Side-chain swaps in a minibinder directed at an Ig-like domain-containing protein

The target was an Ig-like domain-containing protein from Archelosauria, possibly a single domain of it.

Target sequence: QKSFLWTVALMVFAWVEHVIAKKDGLDQPAIKEPITLAVLNMEPVNVARGGMNVTLKCMIEISGTIIQISWEKIHGKSKQTIAVLHPEEGFAPQGEYQGRVSLKNNSLTDATIILHNISFSDSGEYVCKAVTFPLGNTESSTTVTVLGMFAS

Starting binder sequence: MKEIEEKKERFYKIVKEVVGEEEEVIFEGANVFPSGSVTYEFEVSFMGKKFLLFILDKNGKLKVDRTKKSGTEVSEEEILKLREIIFNALNQ

In silico complex, binder last:
Amino acid sequence: QKSFLWTVALMVFAWVEHVIAKKDGLDQPAIKEPITLAVLNMEPVNVARGGMNVTLKCMIEISGTIIQISWEKIHGKSKQTIAVLHPEEGFAPQGEYQGRVSLKNNSLTDATIILHNISFSDSGEYVCKAVTFPLGNTESSTTVTVLGMFAS
Amino acid sequence: MKEIEEKKERFYKIVKEVVGEEEEVIFEGANVFPSGSVTYEFEVSFMGKKFLLFILDKNGKLKVDRTKKSGTEVSEEEILKLREIIFNALNQ
Repeated sequence: QKSFLWTVALMVFAWVEHVIAKKDGLDQPAIKEPITLAVLNMEPVNVARGGMNVTLKCMIEISGTIIQISWEKIHGKSKQTIAVLHPEEGFAPQGEYQGRVSLKNNSLTDATIILHNISFSDSGEYVCKAVTFPLGNTESSTTVTVLGMFAS
Repeated sequence: MKEIEEKKERFYKIVKEVVGEEEEVIFEGANVFPSGSVTYEFEVSFMGKKFLLFILDKNGKLKVDRTKKSGTEVSEEEILKLREIIFNALNQ
């Protein structure tokens, strides 16, 4: 019923738990989580007129290793990935955002993007998500409000 | 696209085999890079703990990154060991 791989995973995990328990009994310093895990510095609201560009700031301060950073647009209860920033593979807009999204600075800790040639359909909530080892994931949201193209 | 869907299903089955049929494995999405590389993202439950799993397929060569889901009590050692088991399973 249980696979060989499941059995191996279970035994390895049990061994790791045993080793951790022994360390607690050896009067070693307690492992404590850092107070600050990851900080995403973003603007809460972005306003722009149709046909222009909007800059979505996401500055990342972490005490771990970045696995991936992504930008998502929220559609009610679903999310759409706009772009990803990978430490090895670089920056990659996804799907319909190819040719529409660029990375402002070539930096892993600055995931600020520029969304080009916006329209009313670009209005809404956007999320910058950072996934780090060993601390896990963190995210923060911003909004884009697109105004009409009326010149003044 | 057909290739991505086939690989996603293969990776899902292998991860599910490693963690067990009662554990939840959720496919979160795939991302395509200009190089042709693809990342596959999963949320994985195992032994009462939650992990985020990233499989990078670099033209057939696989790399695995893993971290805990925020708010989960998981040690670094547990994260690294499960990653090793999954990596070995994926490369068989």

All structures and effects on binding were computed, and none was measured.

In the first round, the predicted effect of S75E+E76R+E78R on binding was strongly negative. In the starting binder, Ser75 had grazed target Ile20, Glu76 had rested against Pro134, and Glu78 had lain on Phe13, near the like charge of target Glu17. Arginine might have relieved that repulsion, but the variant could not be placed reliably on the target, leaving the cause unresolved. The starting design remained the parent sequence.

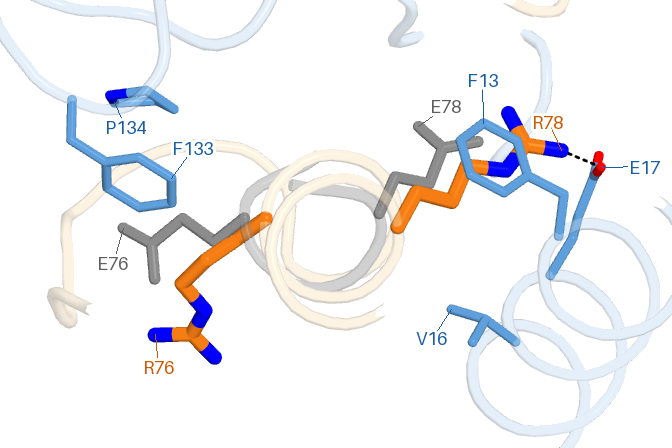
E78R and E76R near target Phe13, Val16, Glu17, Phe133 and Pro134, with old side chains in gray, new ones in orange and target residues in blue. Dashes in these pictures mark polar contacts in a single prediction; the description keeps to bonds found in a majority of the models.

Variant E41A+L52V+F54L behaved as a compromised binder in the predictions. Ala41 gave up a hydrogen bond to target Gln68, and Val52 only brushed Asn137, against which leucine had packed. Phe54 had covered target Ile67, Gln68 and Val131, whereas Leu54 reached only Ile67. Binder Thr67 also lost part of its hold. Smaller side chains plausibly left this largely hydrophobic patch underfilled, and the swaps were dropped.

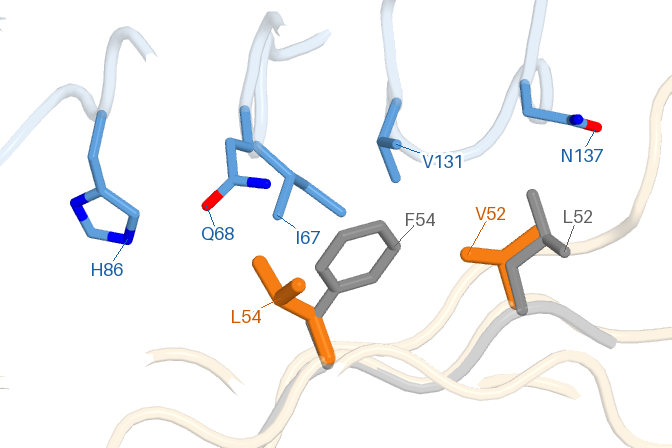
F54L and L52V with target Ile67, Gln68, His86, Val131 and Asn137.

The F54A+L56Y variant was predicted to bind the target worse. Tyr56 extended leucine's contact with target Glu89 to His86 and Glu88 and added a hydrogen bond, but Ala54 made no lasting contact. The binder shifted, and its Lys58 lost a salt bridge to Glu89. Removal of the ring at position 54 again seemed the likelier cost, and neither swap was kept.

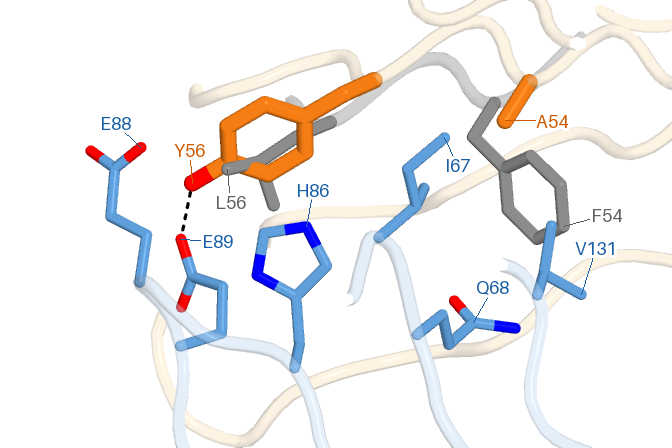
L56Y and F54A with target Ile67, Gln68, His86, Glu88, Glu89 and Val131.

In the E41P+N59K variant, predicted recognition of the target was improved over the parent sequence. Proline gave up the hydrogen bond from Glu41 to target Gln68, and loop position 59 made no sustained contact as either asparagine or lysine. The contacts therefore did not explain the gain, although they suggested that this hydrogen bond was dispensable. Both swaps were carried forward.

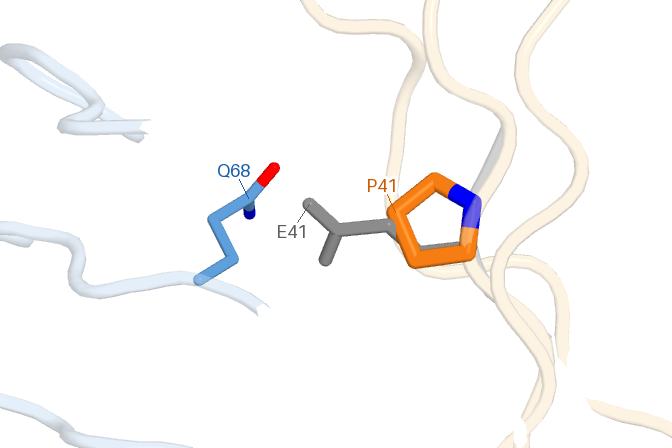
E41P beside target Gln68.

The V18A+L56F+R66L variant's predicted affinity rose far above that of the parent sequence. Leu56 had by then only skimmed target His86 and Glu89, whereas Phe56 lay against both and against Glu88. A broad ring can cover a histidine and the aliphatic stems of glutamates, which may have helped. Ala18 lost valine's contact with target Leu5, and position 66 stayed at the fringe of Ile67 and Phe133. Elsewhere, binder Leu52 gained Val131, while Asn31 left Gln94 and Lys58 lost its bridge to Glu89. No single swap could be credited, and all three entered the parent sequence.

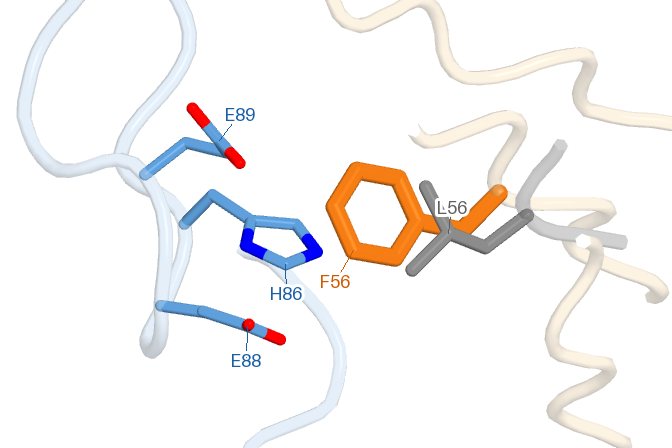
L56F against target His86, Glu88 and Glu89.

The computed effect of K50E+S70N+E76K on binding was neutral. Position 50 stayed clear of the target. Asn70 kept the backbone hydrogen bond and packing with target Asn137, but lost serine's bond to that residue's backbone. Lys76 lay on Phe133 and Pro134 as glutamate had, suggesting that the contact did not depend on charge. The parent sequence was retained.

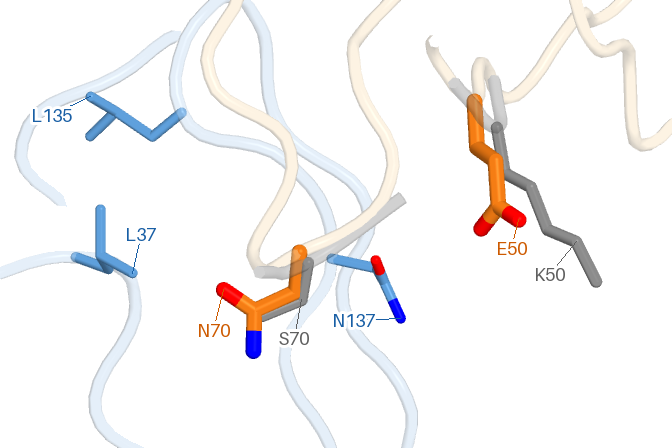
S70N and K50E, shown with target Leu37, Leu135 and Asn137.

Variant S70N+I79L behaved in the models as a binder equivalent to the parent sequence and was not adopted. Asn70 again gave up serine's side-chain bond while staying against target Asn137. Leu79 took over isoleucine's packing on Phe133 and Pro134, so this nonpolar surface appeared to accept either isomer.

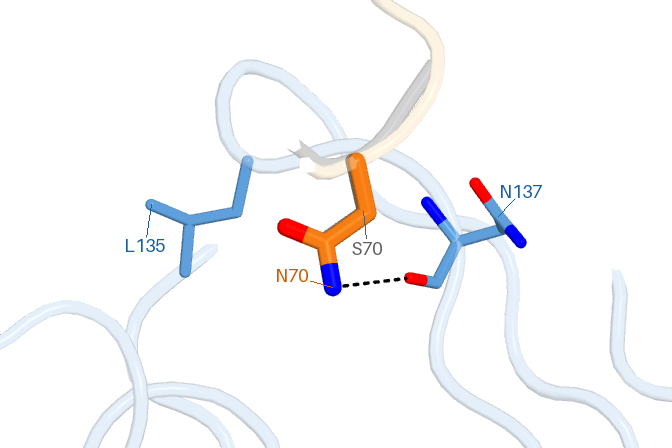
S70N near target Leu135 and Asn137, with the old binder laid onto the new pose.

The M47I+K49Y variant was expected to bind the target about as well as the parent sequence. Both original residues had merely grazed target Trp15. In a shifted pose, Ile47 settled on Trp15 and Val16, and Tyr49 on Val19 and Lys23. Added packing on this part of the target brought no evident benefit, and the swaps were set aside.

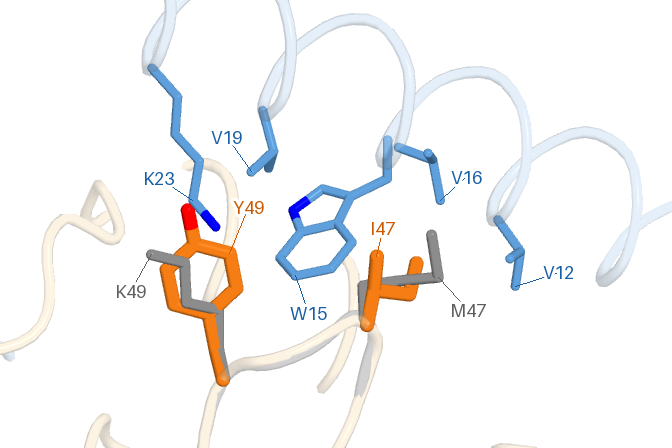
M47I and K49Y with target Val12, Trp15, Val16, Val19 and Lys23, the old binder laid onto the new pose.

In the E17M+F46A variant, modelled recognition of the target was about equal to that of the parent sequence, which was kept. Binder position 17 was out of contact before and after, while Ala46 lost phenylalanine's packing on target Met11 and the pose moved. That an entire ring could be removed suggested that the contact contributed little.

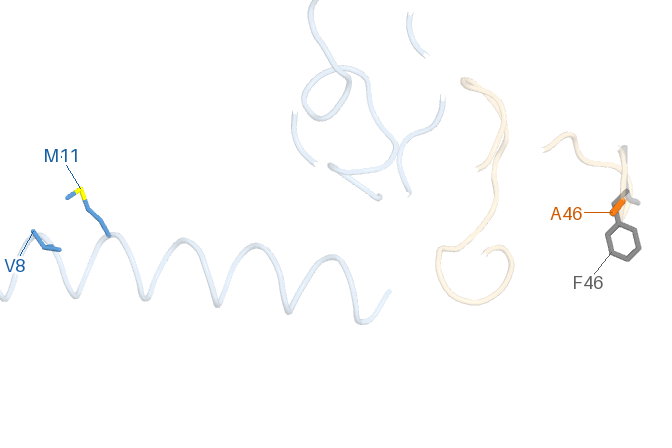
F46A near target Val8 and Met11.

The S37A+F46Y+S70N variant's computed affinity stayed roughly level with the parent sequence. Ala37 still touched target Glu89 but had no hydroxyl to bond with it. Tyr46 left Met11, and Asn70 this time reproduced all of serine's interactions with Asn137. As the pose shifted, binder Lys58 exchanged Glu88 for Glu89 as its salt-bridge partner, perhaps offsetting the lost bond. Nothing was carried forward.

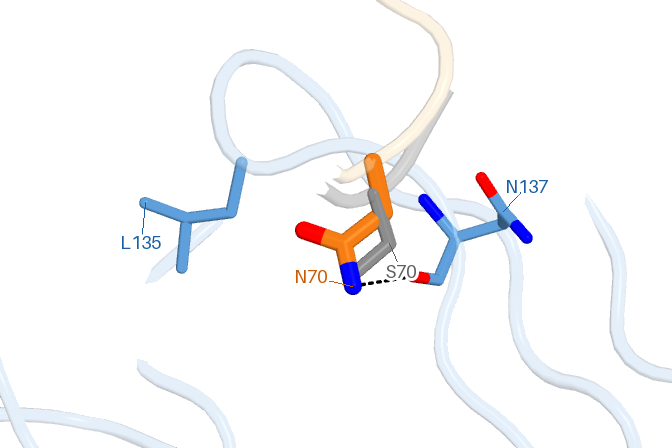
S70N with target Leu135 and Asn137.

The predicted effect of F56L+K68P+E78F on binding was neutral, and the parent sequence stood. Leu56 retreated from target His86 and Glu88 to Glu89 alone, Pro68 touched Pro134 where lysine had touched Leu135, and Phe78 lost glutamate's faint contact with the helix around Trp15. Binder Lys58 regained Glu89, while Thr67 lost its bond to the Pro134 backbone. Restoring leucine without a clear penalty cautioned against attributing the fifth round's gain to Phe56 alone.

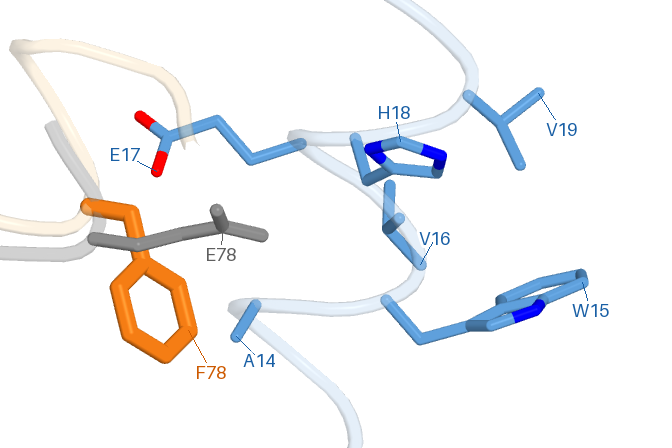
E78F beside the target stretch from Ala14 to Val19.

Variant F46M+E78G behaved as an equivalent binder in the calculations and was not retained. In an altered pose, Met46 lay on target Phe13 instead of Met11, and Gly78 no longer brushed the helix around Trp15. Neither position appeared to need a particular partner near the target's N-terminus.

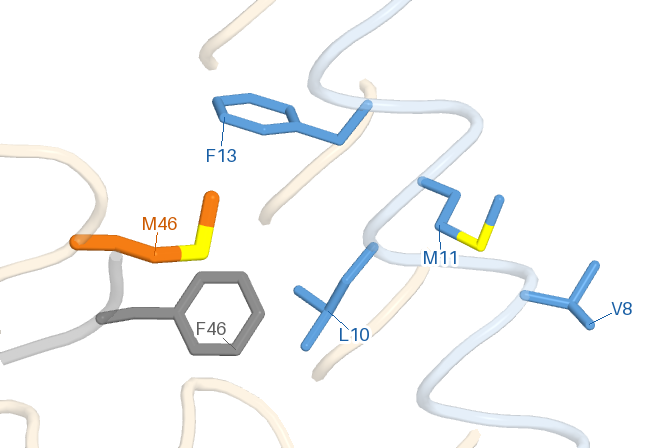
F46M with target Val8, Leu10, Met11 and Phe13.

The E17N+S70N variant was predicted to bind about as well as the parent sequence, which remained in place. Binder position 17 again made no lasting contact. Of serine's interactions with target Asn137, Asn70 preserved only the hydrogen bond made by its own backbone, suggesting that the side chain mattered little here.

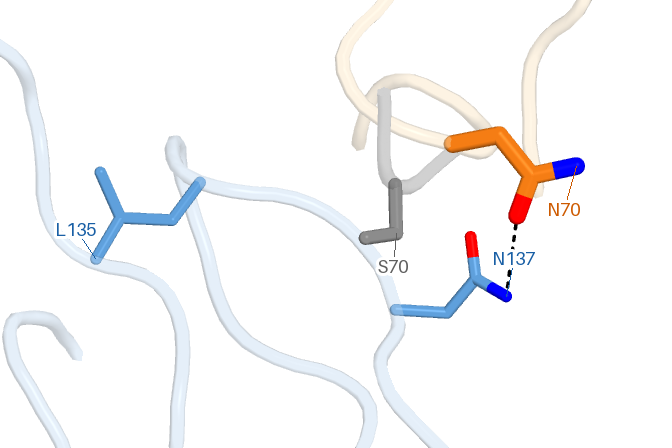
S70N alongside target Leu135 and Asn137.

In the S35G+F56Y+E76T variant, predicted recognition matched that of the parent sequence. Gly35 lost serine's hydrogen bond to target Glu89, but Tyr56 bonded to both Glu88 and Glu89 while still covering His86, and binder Lys58 bridged to Glu89. Thr76 kept Phe133 and Pro134 and added Ile31. The acidic pair seemed to accept donors from several positions, and tyrosine's tolerance here pointed further to F54A as the cost in the third round. The swaps were not kept.

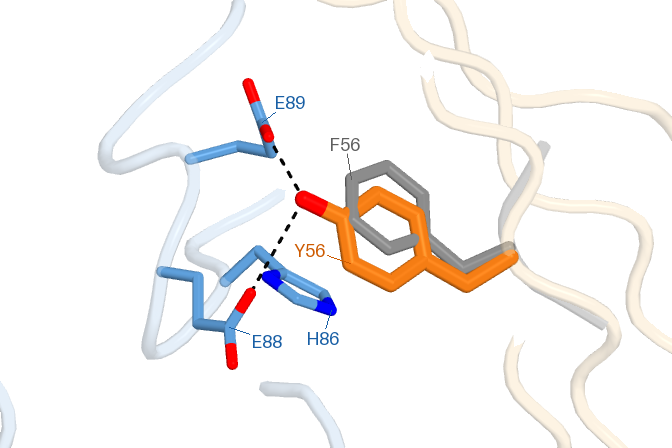
F56Y with target His86, Glu88 and Glu89.

The F56R+D65M+S70L variant's expected affinity stayed about level with the parent sequence. Arg56 preserved the ring's packing partners and formed salt bridges with target Glu88 and Glu89, but the pose shifted and binder Lys58 and Lys63 both lost Glu88. One source of positive charge had apparently replaced others. Met65 lay on target Ile67 as aspartate had, and Leu70 kept its packing and backbone bond with Asn137. The parent sequence was unchanged.

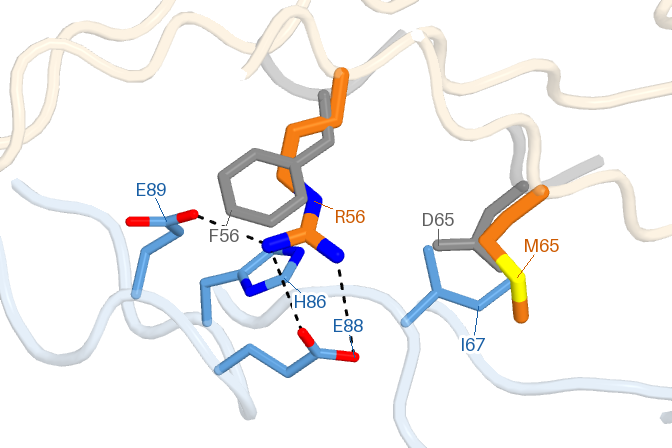
F56R and D65M with target Ile67, His86, Glu88 and Glu89.

The computed effect of F54T+S70Q+V74W on binding was strongly negative, and the variant was discarded. Thr54 lost the ring's contacts with target Ile67, Gln68 and Val131, and position 74 remained out of contact. The binder shifted, Gln70 spread onto target Leu37, Ala38, Leu135, Gly136 and Thr138, and binder Thr67 left Ile67 and Thr132 for Val131 and Asn137. Loss of Phe54 plausibly unseated the central strands, although the other swaps may have contributed.

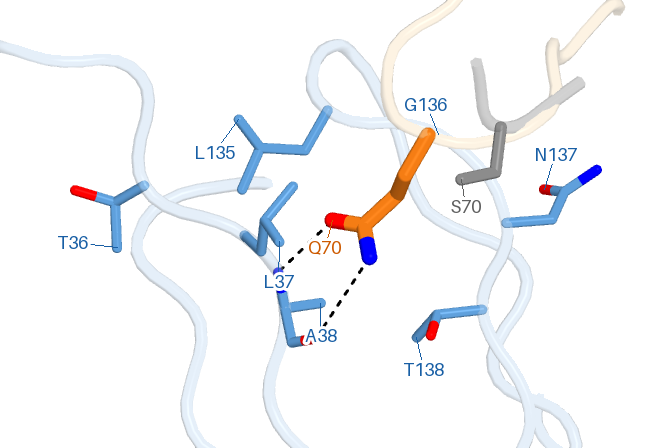
S70Q with target residues Thr36 to Ala38 and Leu135 to Thr138.

Variant E78V+L80A behaved in the predictions much like the parent sequence and was not adopted. Val78 packed on target Val16, which glutamate had only grazed, while Ala80 lost leucine's contact with Phe133. In the shifted pose, binder Thr67 reached Phe133 and Met47 reached Val16 and Glu17, which may have compensated.

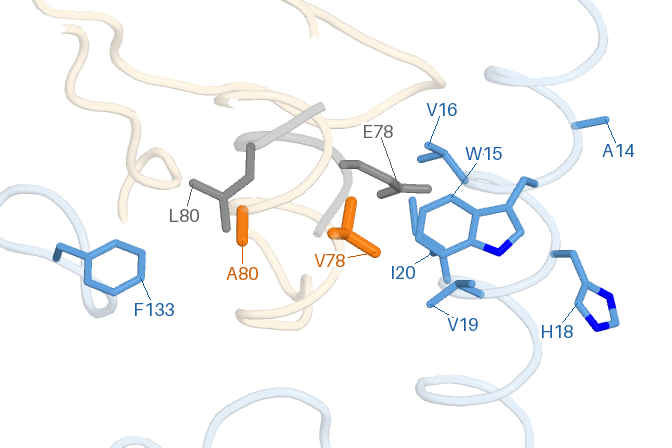
E78V and L80A with target Ala14, Trp15, Val16, His18, Val19, Ile20 and Phe133.

The S37G+E73S+E76K variant was modelled as binding about as well as the parent sequence. Gly37 lost serine's bond and packing with target Glu89, position 73 stayed out of contact, and Lys76 kept Phe133 and Pro134. Binder Lys58 switched from Glu88 to Glu89, Thr39 lost its bond to Gln68, and Phe56 left His86. These contacts appeared able to rearrange at little cost, and the swaps were not kept.

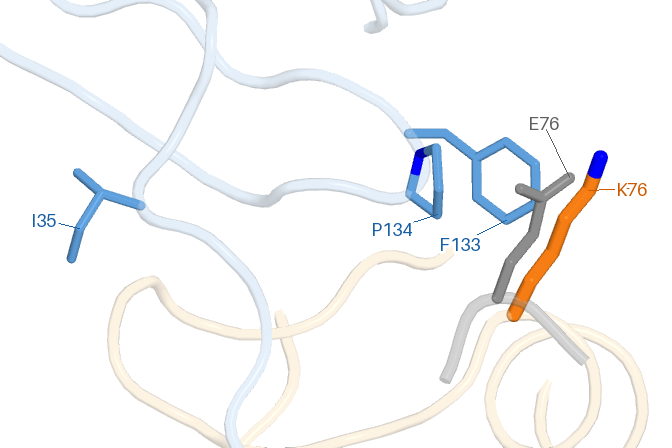
E76K with target Ile35, Phe133 and Pro134.

The best design overall was thus the fifth-round variant, carrying V18A+E41P+L56F+N59K+R66L. It was predicted to bind far better than the starting design, with a confidently modelled interface.

Final binder sequence: MKEIEEKKERFYKIVKEAVGEEEEVIFEGANVFPSGSVTYPFEVSFMGKKFLLFIFDKKGKLKVDLTKKSGTEVSEEEILKLREIIFNALNQ

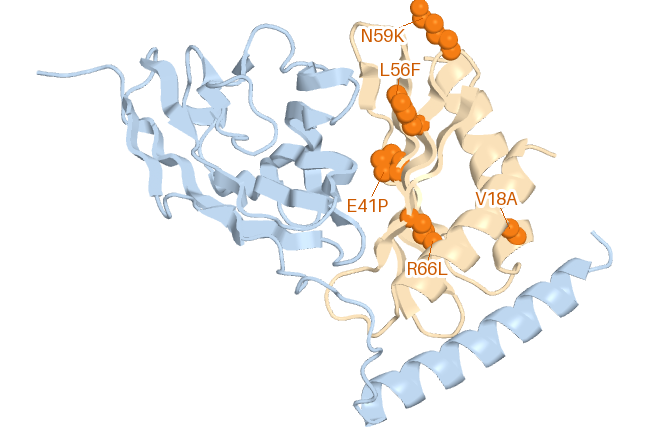
The final complex, with the target in pale blue, the binder in pale orange and side chains that differ from the start as orange spheres.

Taken together, the predictions favored a binder that laid its strands across the target with a large aromatic residue at position 54, covering target Ile67, Gln68 and Val131 beside binder Leu52. Every variant with a smaller residue there fared worse, although each carried other swaps. Binder Thr67 bonded to the backbone of target Thr132, Pro134 and Gly136, Phe33 covered Val84, His86, Glu89 and Ala92, and the Val32 backbone bonded to Gln94. These residues were never swapped, so their importance was inferred from the structures alone.

Around target Glu88 and Glu89, the predictions favored hydrogen-bond donors and positive charges, supplied by binder Ser35, Ser37, Lys58 and Lys63, while position 56 accepted phenylalanine, tyrosine, leucine or arginine. Target Phe133 and Pro134 suited an aliphatic residue at position 79 and tolerated glutamate, lysine or threonine at 76. Position 70 held Asn137 through its backbone as serine, asparagine or leucine. Extra packing near the target's N-terminus offered no predicted gain, and the changes to avoid were shrinking Phe54 and combining S75E+E76R+E78R.